Side-chain swaps in a minibinder for a DNA polymerase III tau domain protein

The starting design was a 71-residue minibinder with two strands and two helices, modelled against a DNA polymerase III tau subunit domain-containing protein from Sutterellaceae. Nothing here was made or assayed, and all structures and binding effects are predictions.

Target sequence: MCRRRSPAGESIEPVRRPHTGRGPAILPPIEVHPDELLSNWRKLVCASGLTALPREVAAGSVVLELTDDHVLLRARSRMLLTPDVVHLIEAAMKRLKGEHFQVKFDEQEHDGKSHATLSLWEESERRAARLAMIEAFKSDPFVQECLRVLDGELDETSVRKADN

Starting binder: QFVFYEAILKFKAGDREVSVFLSQDFHEDFKRFFEELEKEAEKMPEKDREELKKKIEELKEIYEKLVKESQ

Here is the predicted structure of the unmutated complex.
């Protein structure tokens, strides 16, 4: 996942949304150990400006080879490798690496379970960020005193960033 | 700048389960938090109401202490 910047201080005060009580489920952490190949692919994908389906395909593919002249990917589903999608990925990579750069897709598909992809790494980061948010809220001294004095529990699925 | 969080806290008072909203964004949201607690207390039989009101006052004192220590 490309790093998201916090917006500069919002000068217009938005109406605070009602808290509906239930946020997304708290999912267990995913352990991802990206190698140098995947780490370098992340840098290219994040710098590429790719969005939507082309980005999903690029990020969801296993990186088999990555050199100065090419990348070899194994897609999750070859059905999504339409000419338009492939050309968008290729154009984006050529803008970054030069017109010589080749984007190639292996004939096989990966099984989605046994290989680290950028998509899995980004999901791992989202889950870790969610758990860290919950722990940060629970660490607040006043929150701790509220839980102690009221003999209460935090609804951890409700933890979210406050909109200023 | 700080990132602030918010959540719902749940607790039992008497035979009720009470849910209240708490945000780390100071001042206005803490006032709302205490107002919600006071509203829930007024829904209870007198015995449970007085017990919760004592807890609310304790939390107000704790909050004021924490605010002063942050200045």
């Amino acid at each position: 996942m490309c790093r998201r910047r916090s917006p500069a201080g919002e000068s217009i005060e938005p109406v605070r949304r009602p808290h509906t009580g239930r946020g997304p489920a708290i999912l267990p952490p995913i352990e991802v150990h990206p190698d140098e190949l995947l780490s370098n692919w992340r840098k290219l994908v994040c710098a590429s400006g790719l969005t939507a389906l082309p980005r999903e395909v690029a990020a969801g593919s296993v990186v088999l080879e990555l050199t100065d002249d090419h990348v070899l990917l194994r897609a999750r589903s070859r059905m999504l490798l339409t000419p338009d999608v492939v050309h968008l990925i290729e154009a984006a990579m050529k803008r970054l690496k030069g017109e010589h750069f080749q984007v190639k897709f292996d004939e096989q598909e990966h099984d989605g379970k046994s290989h680290a992809t950028l998509s899995l790494w980004e999901e791992s980061e989202r889950r870790a960020a969610r758990l860290a948010m919950i722990e940060a809220f629970k660490s607040d001294p006043f929150v701790q005193e509220c839980l102690r004095v009221l003999d209460g529990e935090l609804d951890e699925t409700s933890v979210r960033k406050a909109d200023n | 700048q700080f990132v602030f969080y918010e959540a719902i806290l749940k607790f039992k008072a008497g035979d009720r389960e009470v849910s209240v909203f708490l945000s780390q964004d100071f001042h206005e949201d803490f006032k709302r938090f205490f107002e919600e607690l006071e509203k829930e207390a007024e829904k209870m039989p007198e015995k449970d109401r007085e017990e919760l009101k004592k807890k609310i006052e304790e939390l107000k004192e704790i909050y004021e202490k924490l605010v002063k220590e942050s200045q």

The binder's first strand and the loop before it formed backbone hydrogen bonds along the target's E153 to A162 stretch. Its helices covered a largely hydrophobic target helix bearing F142, C146, V149 and L150. Below, swapped residues belong to the binder and their partners to the target.

The first mutant combined D29E and F30E. D29 had formed a salt bridge with target R16, and F30 had rested on F142. Predicted binding was about the same, so the start remained the working design. Neither glutamate held a steady contact, and the pose shifted, perhaps offsetting the losses.

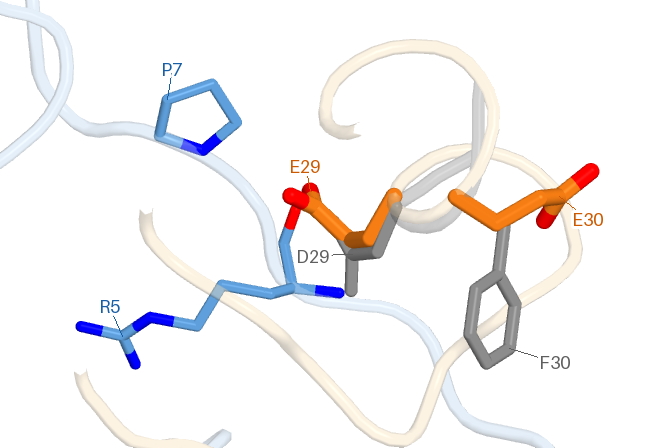
D29E and F30E near target R5 and P7, with the old binder overlaid on the new pose, old side chains gray, new ones orange and target residues blue. In every panel, a dashed line is a polar contact in that particular model; only those that persist from model to model count as bonds in the text.

D29E was then paired with K55R, at a second-helix lysine lying against V149 and L150. The score hardly moved. This time E29 kept the bridge to R16, while R55 touched only V149. Both swaps conserved charge, which probably limited their effect.

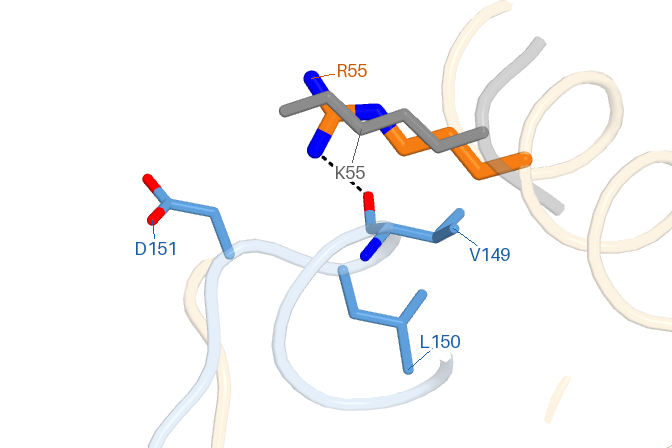
K55R with target V149, L150 and D151.

F21E and F33L replaced a second-strand ring touching H19 and a first-helix ring touching F142 and C146. The mutant was a comparable predicted binder. E21 only grazed R160, and L33 retained F142 alone, suggesting that neither ring was essential.

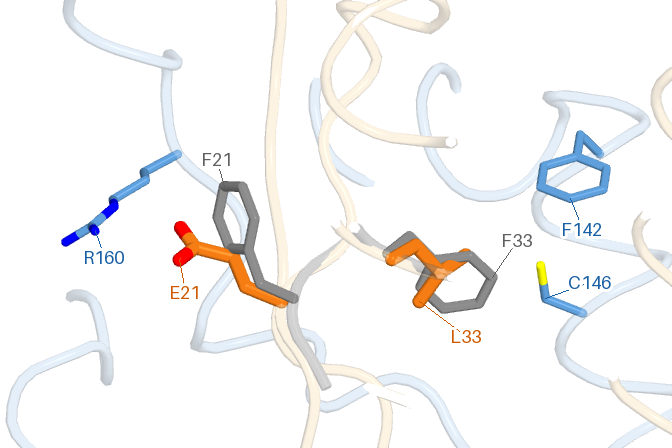
F21E and F33L with target F142, C146 and R160.

V3I enlarged a loop residue resting on K161, and S70M altered a position with no steady target contact. Together they left predicted binding essentially unchanged. I3 still met K161 and M70 found no partner, so the added bulk apparently had little to do.

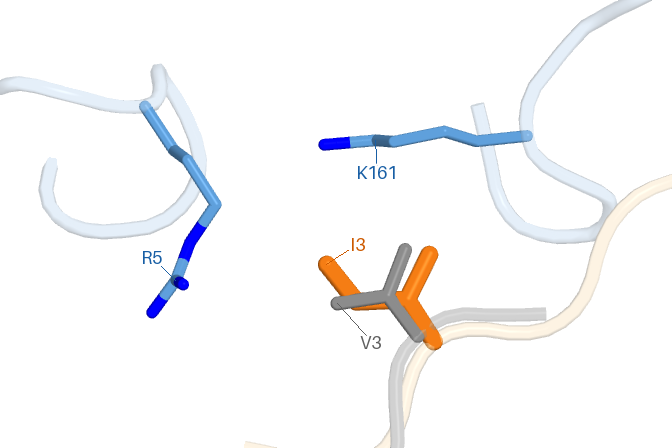
V3I with target R5 and K161.

L22I changed a second-strand residue seated against F137 and V143, while L37S changed a helix residue that just brushed L150. By the score, this was a tie. I22 kept both partners and added C146, as might be expected of a similar hydrophobic side chain, and S37 had no steady contact.

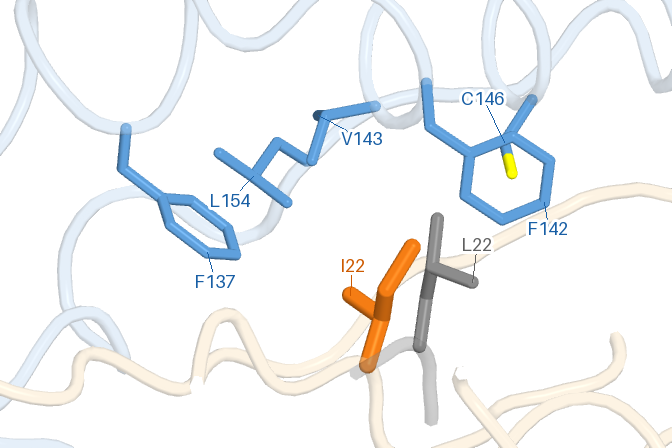
L22I with target F137, F142, V143, C146 and L154.

Next came K10R and E36Q. K10, in the first strand, had a backbone hydrogen bond to E153 and a salt bridge to D155, whereas E36 had no steady partner. The pair was predicted to strengthen binding and became the working design. R10 preserved the lysine's contacts, and Q36 lightly touched V15. Binder L9 traded L147 for L154, and binder D29 lost its bridge. These small changes did not clearly explain the gain.

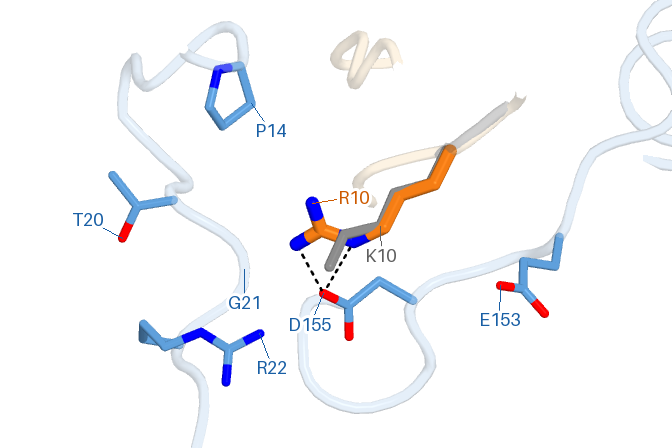
K10R with target residues including E153 and D155.

R10K restored the lysine, alongside Q24T at a loop residue that touched F137 and hydrogen-bonded to D140. The mutant scored level with the working design, which was retained. K10 kept the D155 bridge, and the shorter T24 touched both partners but lost the hydrogen bond. The tie cautioned against crediting arginine alone for the earlier gain.

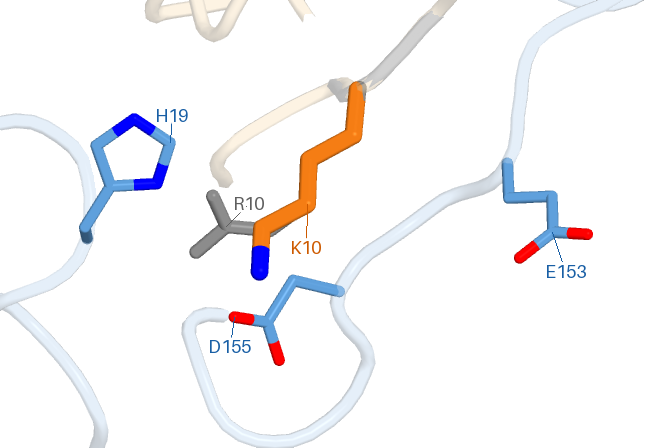
R10K with target H19, E153 and D155.

R16K, in the binder's second strand, was combined with E40Q in its first helix. Neither old residue had a steady hold on the target. No appreciable change in binding was predicted, probably because the replacements also stayed out of contact.

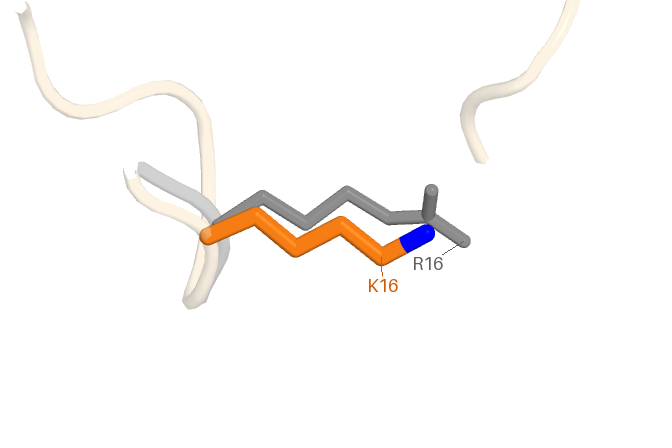
R16K, with no target residue close enough to be drawn.

I8V shortened a first-strand residue touching H19, D155 and S158, and E58K reversed a charge paired with R148. Predicted binding held steady. V8 kept the backbone hydrogen bonds to D155 and S158, while K58 still lay on V149 despite the like charge of R148 nearby. That salt bridge therefore seemed to contribute little.

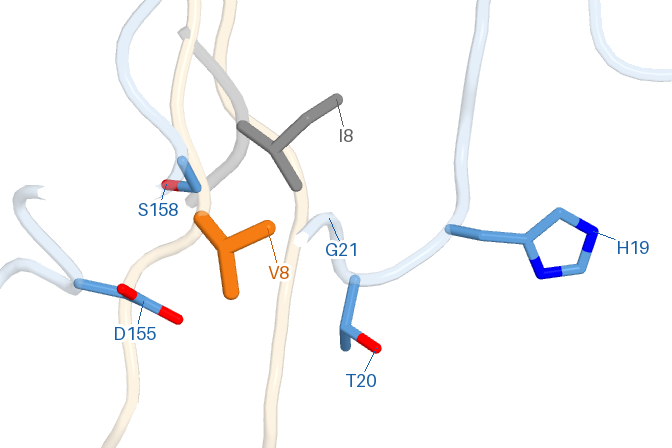
I8V with target H19, T20, G21, D155 and S158.

In the F4L and S19N mutant, the old phenylalanine had bonded to A162 through its backbone, and the serine had only skimmed P14. The result was an equivalent predicted binder. N19 had no steady contact, and L4 kept the backbone bond, which needs no particular side chain.

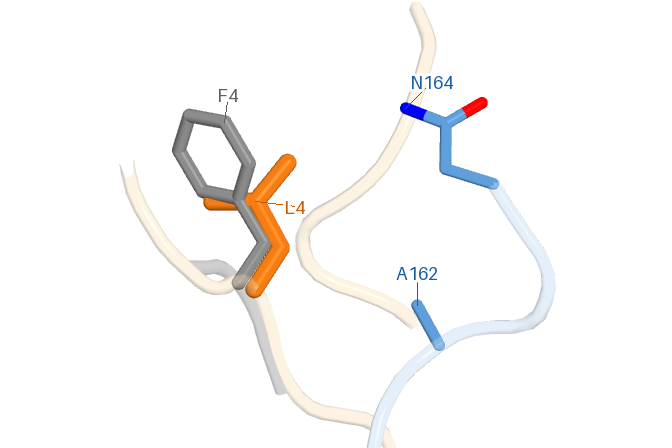
F4L with target A162 and N164.

Y5M and E6M altered neighbors at the start of the first strand. Y5 had touched M133, A136, F137 and K161, and E6 had bound R160 by both backbone and salt bridge. The score stayed about where it was. M5 retained M133 and F137, and M6 kept the backbone bond. Hydrophobic contact and strand pairing were apparently sufficient here.

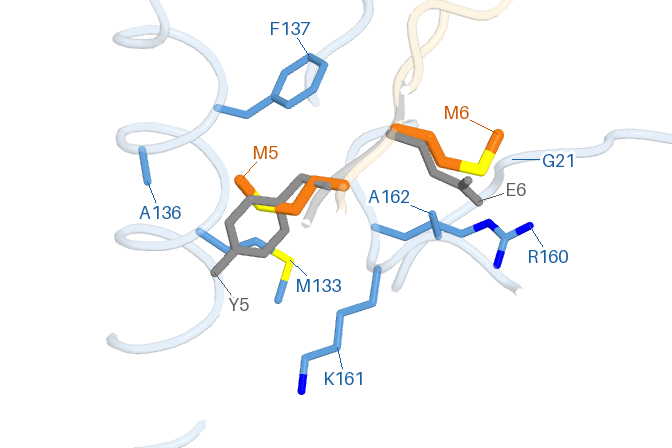
Y5M and E6M with target residues including M133, F137 and R160.

F11Y added a hydroxyl to a ring lying on L150, and S19D put an acid at the serine near P14. This mutant was neither superior nor inferior by the score. Y11 stayed on L150, presumably because the ring was preserved, and D19 found no steady partner.

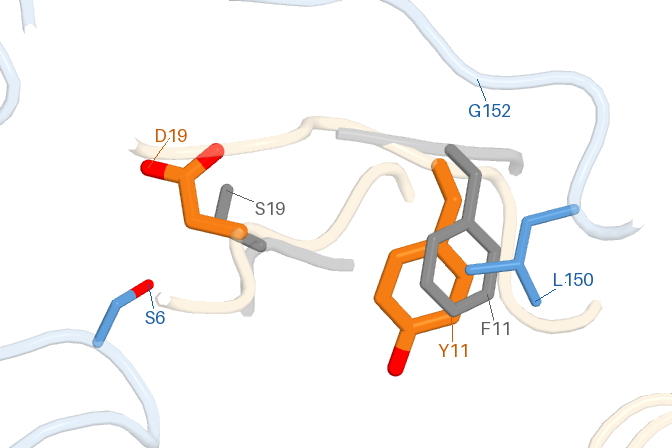
F11Y and S19D with target S6, L150 and G152.

R32Y replaced a first-helix arginine lacking steady contacts, and Y63N replaced a second-helix ring that met F142. The mutant was a better predicted binder and took over as the working design. Y32 only brushed target R16, and N63 still reached F142. Elsewhere, binder E6 regained a bridge to R16, and binder I8 met P18. Removing a positive charge near the target's arginine-rich loop may have helped it settle, but neither swap was tested alone.

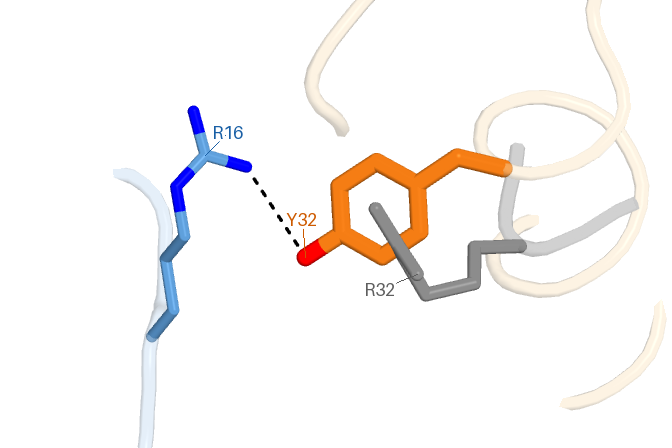
R32Y with target R16.

A7F enlarged a first-strand alanine nestled among F137, L154 and V159, while F30L trimmed a ring on F142. The mutant was far inferior by the score and was set aside. L30 still met F142, and F7 added I134 and E156, but binder Y5 lost F137, I8 lost P18, and R10 lost a hydrogen bond to the H19 backbone. Since F30E had been tolerated earlier, crowding at position 7 was the likelier cause.

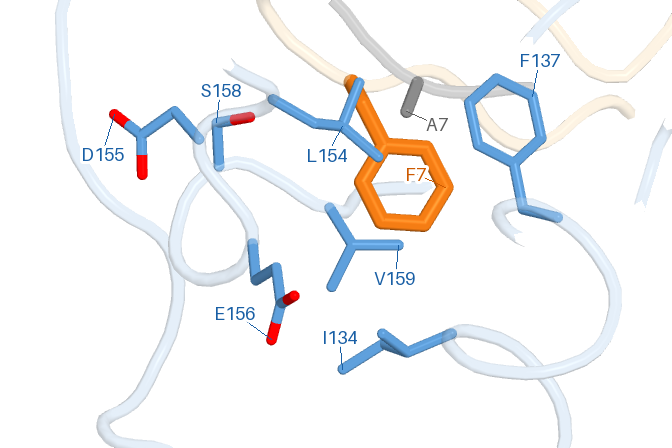
A7F with target residues including I134, F137, L154 and V159.

L9N and L52N exchanged two leucines for polar amides. L9 by now rested on G152, and L52 had only a glancing contact with L150. These swaps were predicted to weaken binding greatly and were not kept. N9 merely grazed F137, L147, E153 and L154, N52 had no steady contact, and the pose shifted, costing contacts with P18 and H19. An amide probably suited the hydrophobic surroundings of position 9 poorly, although L52N might also have disturbed the binder's fold.

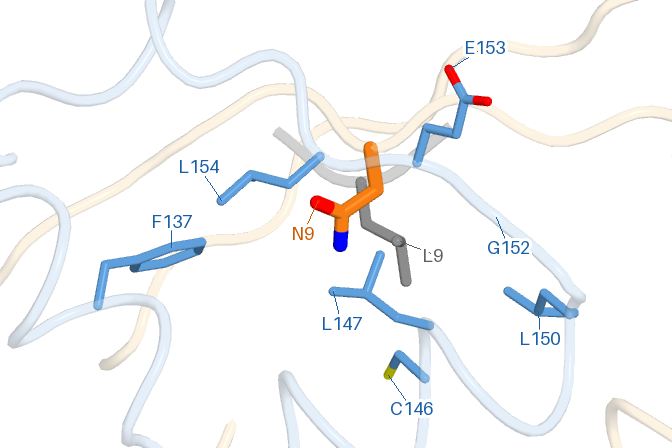
L9N with target residues including F137, L147, G152 and L154.

F4I changed the residue backbone-bonded to A162, and R10Q removed an arginine that bridged to D155 and hydrogen-bonded to the H19 and G21 backbone. Predicted binding was much the same. I4 kept its bond and added packing on A162, while Q10 retained only the backbone bond to E153. Again, strand pairing seemed to matter more than charge.

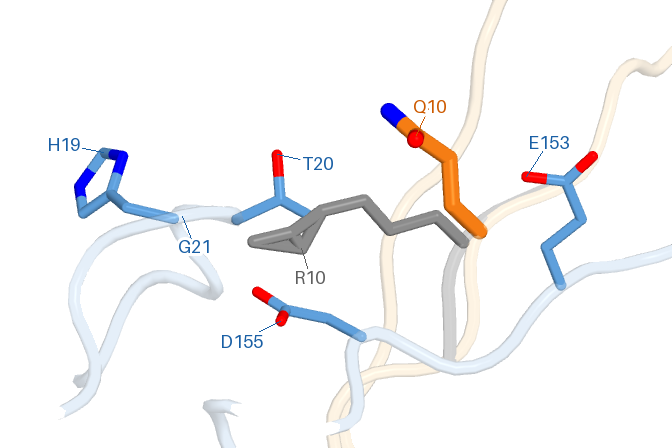
R10Q with target H19, T20, G21, E153 and D155.

The best design overall carried K10R, E36Q, R32Y and Y63N. It was a far better predicted binder than the start, with a confidently modelled interface.

Final binder: QFVFYEAILRFKAGDREVSVFLSQDFHEDFKYFFEQLEKEAEKMPEKDREELKKKIEELKEINEKLVKESQ

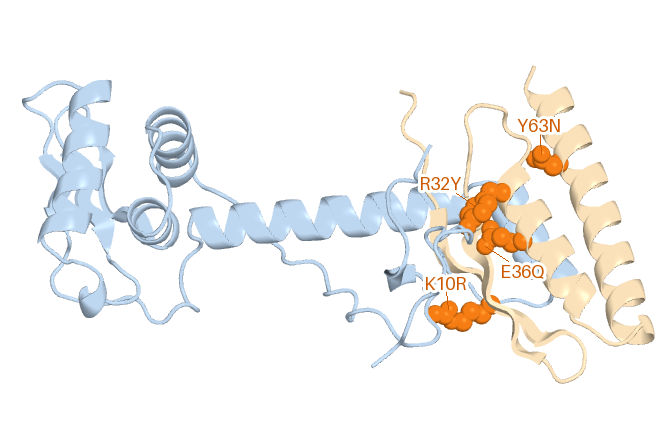
The final complex, with the target pale blue, the binder pale orange and side chains that differ from the start as orange spheres.

For this target, the predictions favored a strand whose backbone at binder positions 4, 6, 8 and 10 paired with target A162, R160, D155 and E153. The side chains at those positions could vary. Between them, the favored pattern was a sizeable hydrophobic residue at 5, a small one at 7 and leucine at 9. The best design also covered the target's F137 to L150 region with hydrophobic side chains at binder 11, 22, 30, 33, 34, 59, 62 and 66, several of which tolerated swaps. Individual salt bridges appeared dispensable, and the tyrosine at 32 and asparagine at 63 were favored as a pair. The predictions argued most against bulk at 7 and polar replacements for the leucines at 9 and 52, though each was seen only in a double mutant.